# Editing a minibinder against a DUF424 family protein

The target was a DUF424 family protein from a Candidatus Woesearchaeota archaeon.

Target sequence: MIVKEHRHPDGKIVLAVCDSDLVGKKFEEGDKQLNLASSFYKGSEQEDLTVGDMMRNSDSVSIVGPKAIQLGLNEGIIEQESILTIAGIPYATTPLEKDI

Starting binder sequence: NKKLAKKIEKLFKFAIKGFDPEVRKKMLKLAKKFAKKLAKEKDVSKMLKEARKIQKLLEKKFPKEWDDPKSADYLDFLFQVIFAMIAKLEKSQ

Predicted complex (target, then binder):
Amino acid sequence: MIVKEHRHPDGKIVLAVCDSDLVGKKFEEGDKQLNLASSFYKGSEQEDLTVGDMMRNSDSVSIVGPKAIQLGLNEGIIEQESILTIAGIPYATTPLEKDI
Amino acid sequence: NKKLAKKIEKLFKFAIKGFDPEVRKKMLKLAKKFAKKLAKEKDVSKMLKEARKIQKLLEKKFPKEWDDPKSADYLDFLFQVIFAMIAKLEKSQ
Repeated sequence: MIVKEHRHPDGKIVLAVCDSDLVGKKFEEGDKQLNLASSFYKGSEQEDLTVGDMMRNSDSVSIVGPKAIQLGLNEGIIEQESILTIAGIPYATTPLEKDI
Repeated sequence: NKKLAKKIEKLFKFAIKGFDPEVRKKMLKLAKKFAKKLAKEKDVSKMLKEARKIQKLLEKKFPKEWDDPKSADYLDFLFQVIFAMIAKLEKSQ
């Protein structure tokens, strides 16, 4: 899956994780939108174990796609109740305020 | 929704912390207006439309910040979280 680490000026780490086949696509459903063509998701391919380590070391994680979501669930980073969908694509973002 | 509006202001402050001070001042002014609109709004669809409006306004007013990958990434993060927070209000019904 594709992962990009963002180092905030205050030292916080924000991680973008997306299924590799979804990077570069845009999804809309009614008034909802999900833009995976953004450079925010244009990271590098990493193995699941590495992505799991990166998730645990990050202050906030933005997770998109069925494979990335399952990894986030397995790592305990997200809960089933926090998963949203748009055009059949599951996604979740951890609360930044709580992690800061 | 006042709780959501407060969280949005905090997210803006976080996302733009590394920006030029004059840009931060202007963006925060717009963020406060947006937050005031959302504090009064109850309809999730209208909240999403307002969020898309301010996103497009910022793209037009601050093109340099959207051309620079570092600042653009935090602006993209900001709006992804805003859209997600608004969408969660629909799920909590």

All structures and binding changes described here were predicted by computation, and none was measured.

## Round 1: F77Y

The edit F77Y added a hydroxyl to a ring in binder helix 5 that lay against the target's V14, F40 and L96. The calculation favored it, and the variant became the parent sequence.

The tyrosine kept V14 and F40, gave up L96 and formed a hydrogen bond to target S60. Nearby, binder D73 gained a hydrogen bond to target H6, and binder Q80 settled against target Y41. Tyrosine probably suited this site because it could cover a hydrophobic patch while pairing with a polar group at its edge.

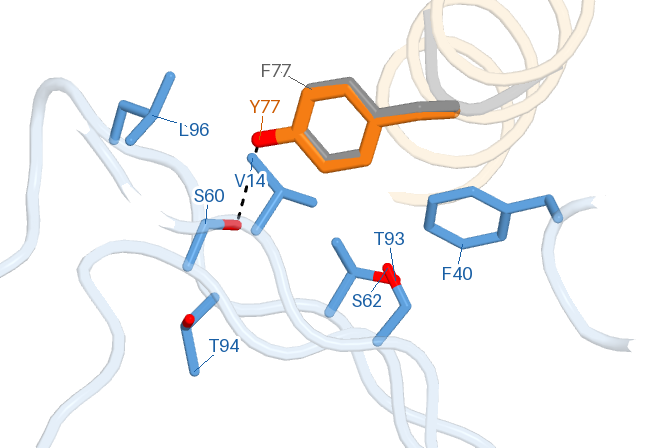
F77Y is shown with the old side chain in gray, the new one in orange and target residues, including V14, F40 and S60, in blue. Throughout, dashed lines are the polar contacts of just the one model drawn; the text follows the consensus of the predictions, so the two can differ.

## Round 2: Q80T

Binder Q80, in helix 5, rested against target Y41 and formed a hydrogen bond with it. Q80T substituted a shorter, branched side chain. The calculation was essentially indifferent, and the parent sequence was retained.

Threonine only grazed the target's L34, Y41 and T93. The lost hydrogen bond had apparently been worth little, as can happen when polar groups must give up water to pair with each other.

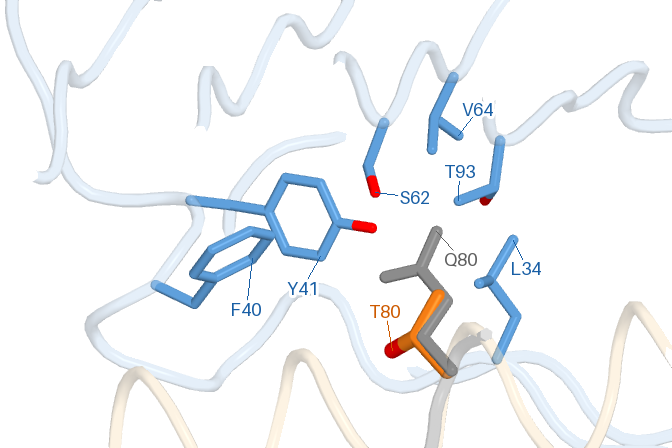
Q80T is shown with target residues including L34, Y41 and T93.

## Round 3: F14Y

F14Y placed a hydroxyl on a ring in binder helix 1. The phenylalanine sat among the target's H8, K12, V14 and L96, and its backbone made a hydrogen bond to H8. The edit was strongly disfavored and was discarded.

Tyrosine formed hydrogen bonds to target H8 and D10 but lost contact with V14. Binder K17 also left target H8, while binder Y74 exchanged its bonds to the target backbone at H6 and H8 for one at R7. The hydroxyl may have shifted the ring out of a snug site and disturbed its neighbors, at a cost that the new bonds could not repay.

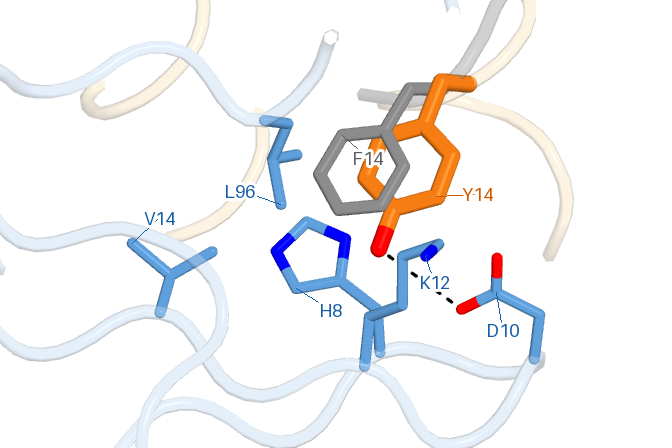
F14Y is shown among target H8, D10, K12, V14 and L96.

## Round 4: L48F, Q80L and A84S

This round combined L48F in binder helix 3 with Q80L and A84S in helix 5. Beforehand, L48 touched target D31, Q80 bonded to target Y41, and A84 lay at the fringe of target L84, Y91 and T93. The calculation strongly favored the combination, so all three edits entered the parent sequence.

Binder F48 now leaned on target K32, and L80 on target Y91 and T93, while S84 remained only lightly engaged. Binder K88 gained a hydrogen bond to the backbone of target T93, although binder S45 lost its bond to target D31 and binder V81 parted from T93. Better nonpolar packing at positions 48 and 80 was a plausible explanation, but this round alone could not divide the credit.

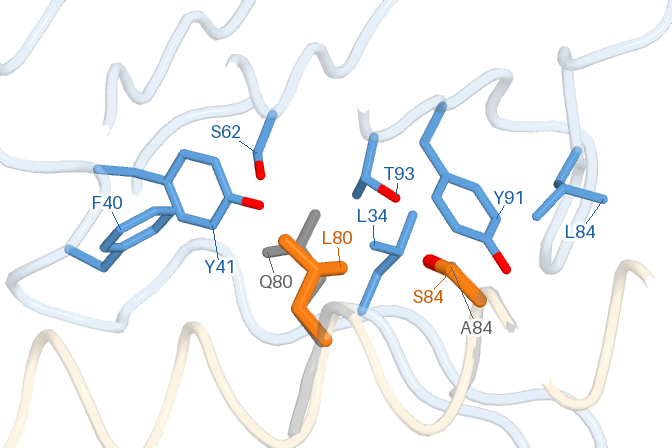
Q80L and A84S are shown with target residues including Y41, L84, Y91 and T93.

## Round 5: S84A

S84A restored the original alanine in binder helix 5, where serine had only brushed the target's L84, Y91 and T93. The reversal was neither favored nor disfavored, and serine stayed.

Alanine made the same glancing contacts, while binder K7 and M85 reached target D99 and I100, respectively. By isolating one edit, this round suggested that the gain in round 4 had come from L48F, Q80L or both.

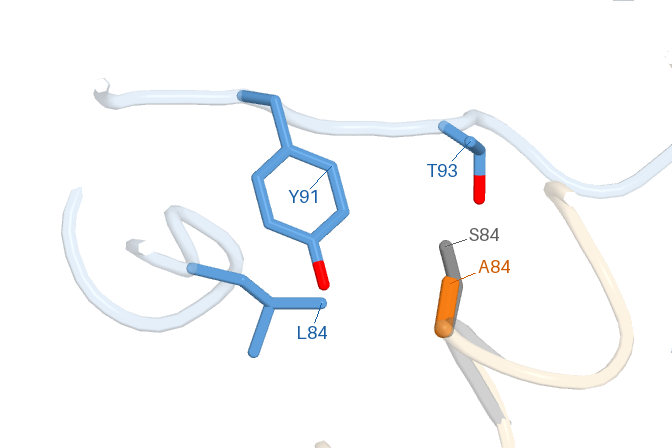
S84A is shown beside target L84, Y91 and T93.

## Round 6: K49Y

In binder helix 3, K49Y replaced a lysine that had only marginal contact with target D31. Predicted binding was about the same, so the edit was not kept.

The tyrosine scarcely reached D31 either. Neither a positive charge nor an aromatic ring seemed to offer much at this edge of the interface.

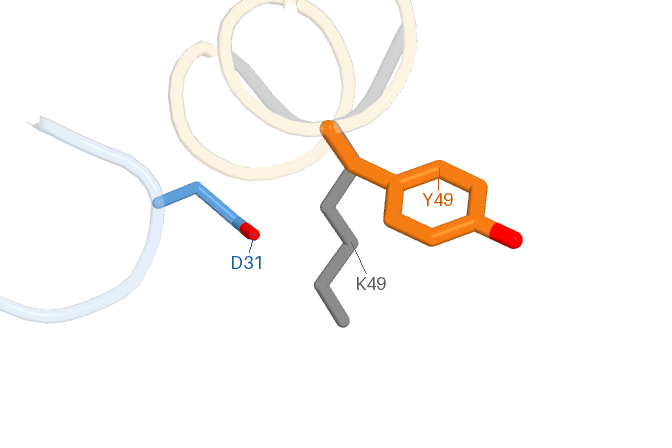
K49Y is shown near target D31.

## Round 7: F48M

F48M exchanged the ring in binder helix 3 that rested on target K32 for a flexible hydrophobic chain. The calculation disfavored the exchange, and F48 remained.

Methionine still touched K32, but binder Y74 and K88 lost their hydrogen bonds to the target backbone at H6 and T93. Lysine carries its charge on a long hydrocarbon stem, and a broad, rigid ring may have supported that side chain better than methionine could.

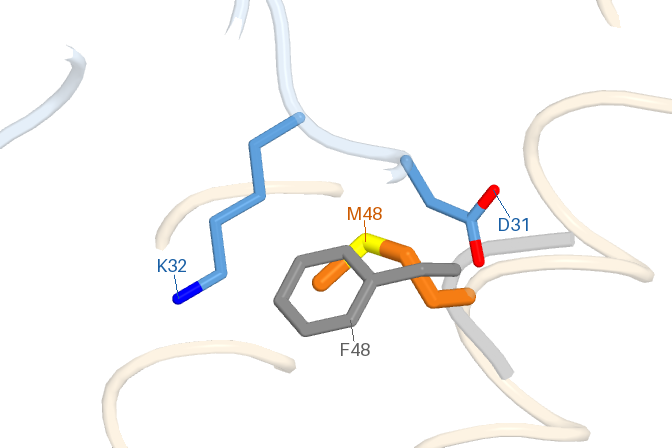
F48M is shown with target D31 and K32.

## Round 8: R52Q

Binder R52, in helix 3, lay against target D31 and made a hydrogen bond to target Q33. R52Q shortened it and removed its charge. The calculation showed no clear preference, leaving the parent sequence unchanged.

Glutamine bonded to the backbone of D31 instead. Elsewhere, binder Y74 gained contact with target H6, and binder K88 lost its bond to target T93. One polar contact may have stood in for another, and the positive charge appeared dispensable.

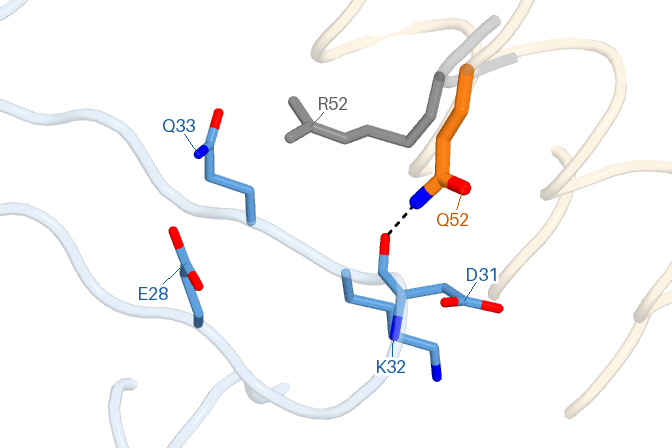
R52Q is shown with target E28, D31, K32 and Q33.

## Round 9: Y77E

Y77E put an acidic side chain in binder helix 5, where tyrosine covered target V14 and F40 and bonded to target S60. This edit was disfavored by the calculation and set aside.

Glutamate still touched V14 and F40, but its hydrogen bond went to target H8. Among several surrounding shifts, binder F14 lost its backbone bond to H8, and binder D73 lost its bond to target H6. Replacing a ring with a charge beside hydrophobic residues probably carried a penalty that the new bond did not offset.

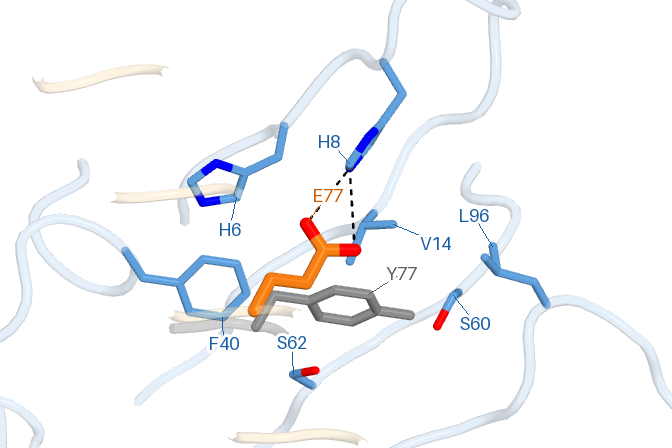
Y77E is shown with target residues including H8, V14, F40 and S60.

## Round 10: D76N

D76N neutralized an aspartate in binder helix 5 that touched target S38 and shared a hydrogen bond with it. The computed outcome hardly changed, and aspartate was retained.

Asparagine stayed against S38 without the hydrogen bond, suggesting that neither that bond nor the charge contributed much.

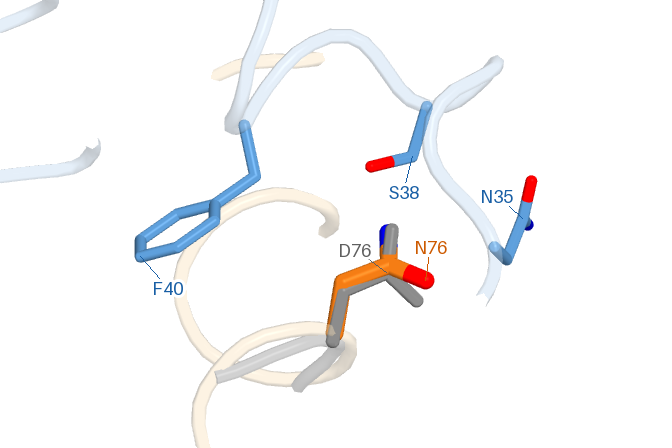
D76N is shown alongside target N35, S38 and F40.

## Round 11: F83Q

F83Q introduced a polar amide in binder helix 5, replacing a ring that only skimmed target D31 in the parent sequence. The calculation favored the edit, which was carried forward.

Glutamine lay along target K32 and formed a hydrogen bond to the backbone of target Q33. Binder S84 also came to touch and bond with target T93, although binder Y74 lost its bond to the backbone of target H6. The likely benefit was that an underused ring gave way to a side chain able to pair with the backbone of a target strand.

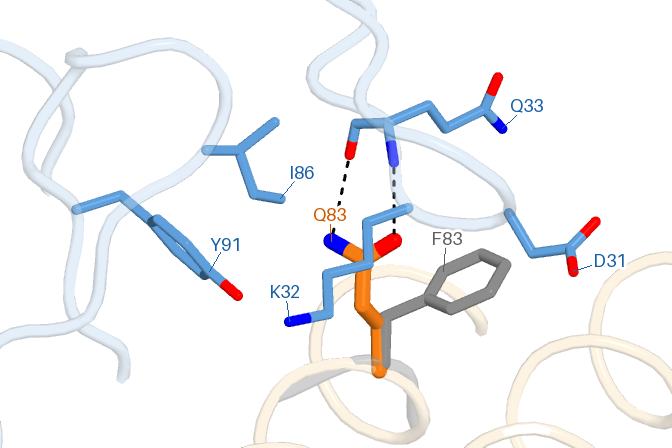
F83Q is shown with target residues including D31, K32 and Q33.

## Round 12: F48N, Y77L and K91L

F48N in binder helix 3 was combined with Y77L and K91L in helix 5. F48 had rested on target K32, Y77 had engaged target V14, F40 and S60, and K91 had bonded to the target backbone at E81 and I83. The set was disfavored, and none of its edits was adopted.

Binder N48 and L91 made only faint contacts. L77 touched target F40 and L96 but lacked the V14 contact and the S60 bond, and binder S84 lost its hold on target T93. New contacts from binder L11 to target L96 and I100 evidently did not compensate. Each edit removed a plausibly useful interaction, so the loss could not be assigned to any one of them.

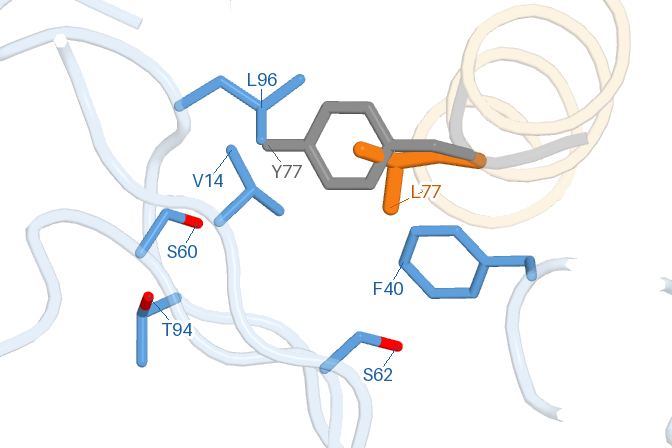
Y77L is shown with target residues including V14, F40, S60 and L96.

## Round 13: D76E

D76E lengthened the acidic side chain in binder helix 5 that was hydrogen-bonded to target S38. The calculation treated the two versions about equally, and the parent sequence stood.

Glutamate touched S38 without bonding to it. Binder R52 gained a bond to the backbone of target D31, while binder Q55 lost one to target Q33. Together with D76N, this suggested that position 76 tolerated modest changes in length or charge.

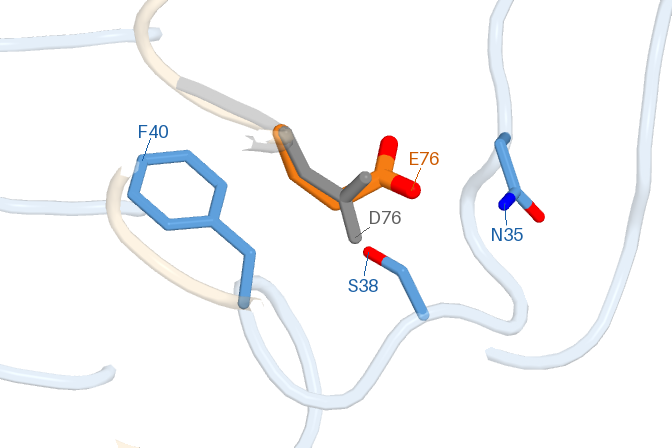
D76E is shown near target N35, S38 and F40.

## Round 14: F48I

F48I placed a branched aliphatic residue in binder helix 3, where the ring met target K32. The calculation disfavored it, so phenylalanine was kept.

Isoleucine touched both D31 and K32 of the target, so the contacts alone did not explain the decline. As with methionine, hydrophobicity seemed insufficient, pointing to a preference for the size or flat face of the ring.

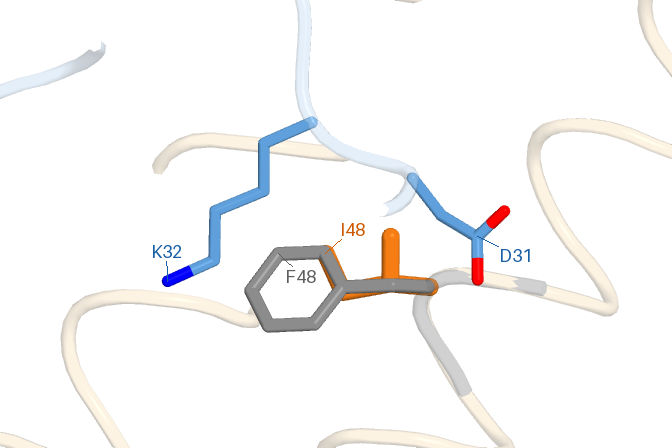
F48I is shown beside target D31 and K32.

## Round 15: A87G

A87G removed a methyl group in binder helix 5 that sat against target L84. The edit was roughly neutral in the calculation and was not adopted.

Glycine kept only a trace of the contact, which had apparently mattered little. Glycine also tends to destabilize helices, although no clear penalty emerged here.

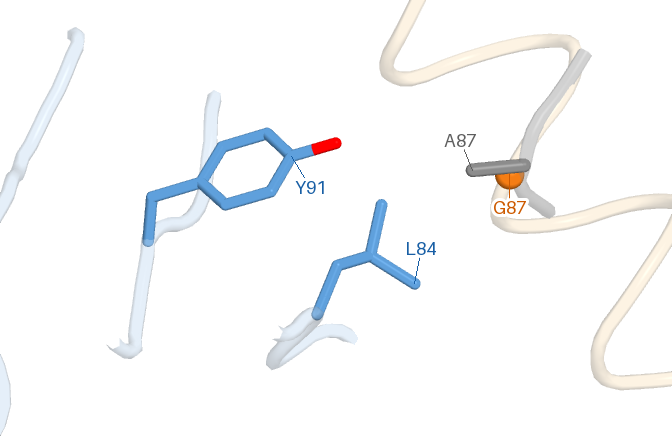
A87G is shown with target L84 and Y91.

## Round 16: Y74F

Y74F removed the hydroxyl from a tyrosine in binder helix 5 that lay against target H8 and bonded to its backbone. The calculation favored neither residue clearly, and tyrosine remained.

Phenylalanine lost the bond but contacted the target's H6, R7, H8 and V14, and binder K10 gained a salt bridge to target E97. These added contacts may have balanced the missing hydrogen bond.

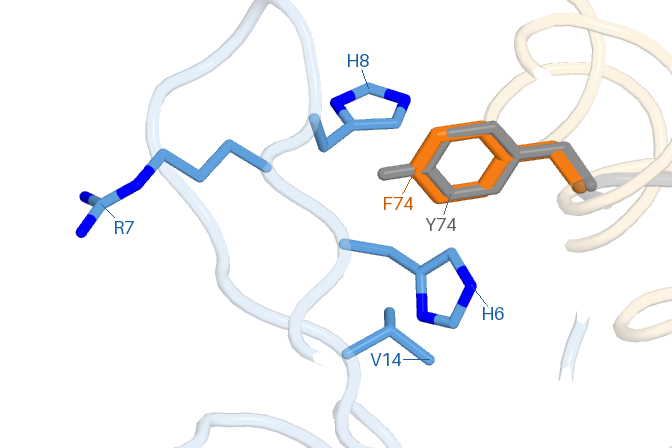
Y74F is shown among target H6, R7, H8 and V14.

## The resulting design

The best design was the parent sequence established in round 11, carrying L48F, F77Y, Q80L, F83Q and A84S. The calculation strongly favored it over the starting binder, and its interface was predicted with confidence.

Final binder sequence: NKKLAKKIEKLFKFAIKGFDPEVRKKMLKLAKKFAKKLAKEKDVSKMFKEARKIQKLLEKKFPKEWDDPKSADYLDYLFLVIQSMIAKLEKSQ

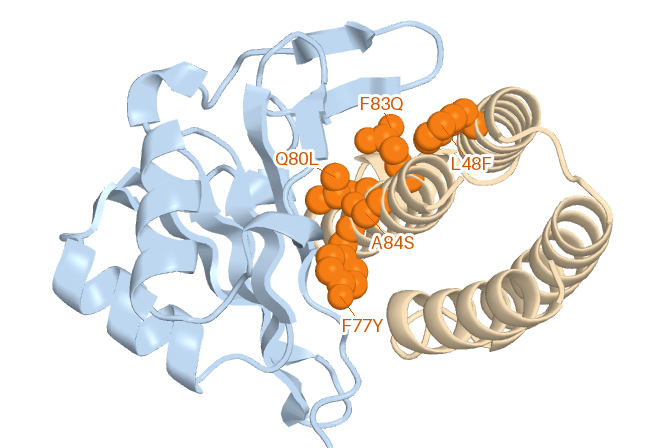
The final complex is shown with the target in pale blue, the binder in pale orange and the side chains that differ from the start as orange spheres.

## What the predictions favored against this target

Binder helix 5 carried most of the modelled interface. The predictions favored tyrosine at position 77, combining a ring against target V14 and F40 with a hydroxyl for S60, and glutamine at 83, reaching the backbone of target Q33. Leucine at 80, against target Y91 and T93, belonged to a strongly favored combination but was never tested alone. Binder D73 and E90 formed salt bridges with target K4 and K32, respectively, and binder K91 bonded to the target backbone, though their individual contributions remained unknown.

Outside that helix, the predictions favored phenylalanine at binder position 14, among target H8, K12, V14 and L96, and at 48, against target K32. Binder positions 49, 52, 74, 76, 84 and 87 tolerated the single edits tried without clear benefit. The choices to avoid were tyrosine at 14 above all, glutamate at 77, and methionine or isoleucine in place of the ring at 48. Overall, the predictions favored well-seated aromatic rings, with polar groups added where they could find a partner while leaving those rings in place.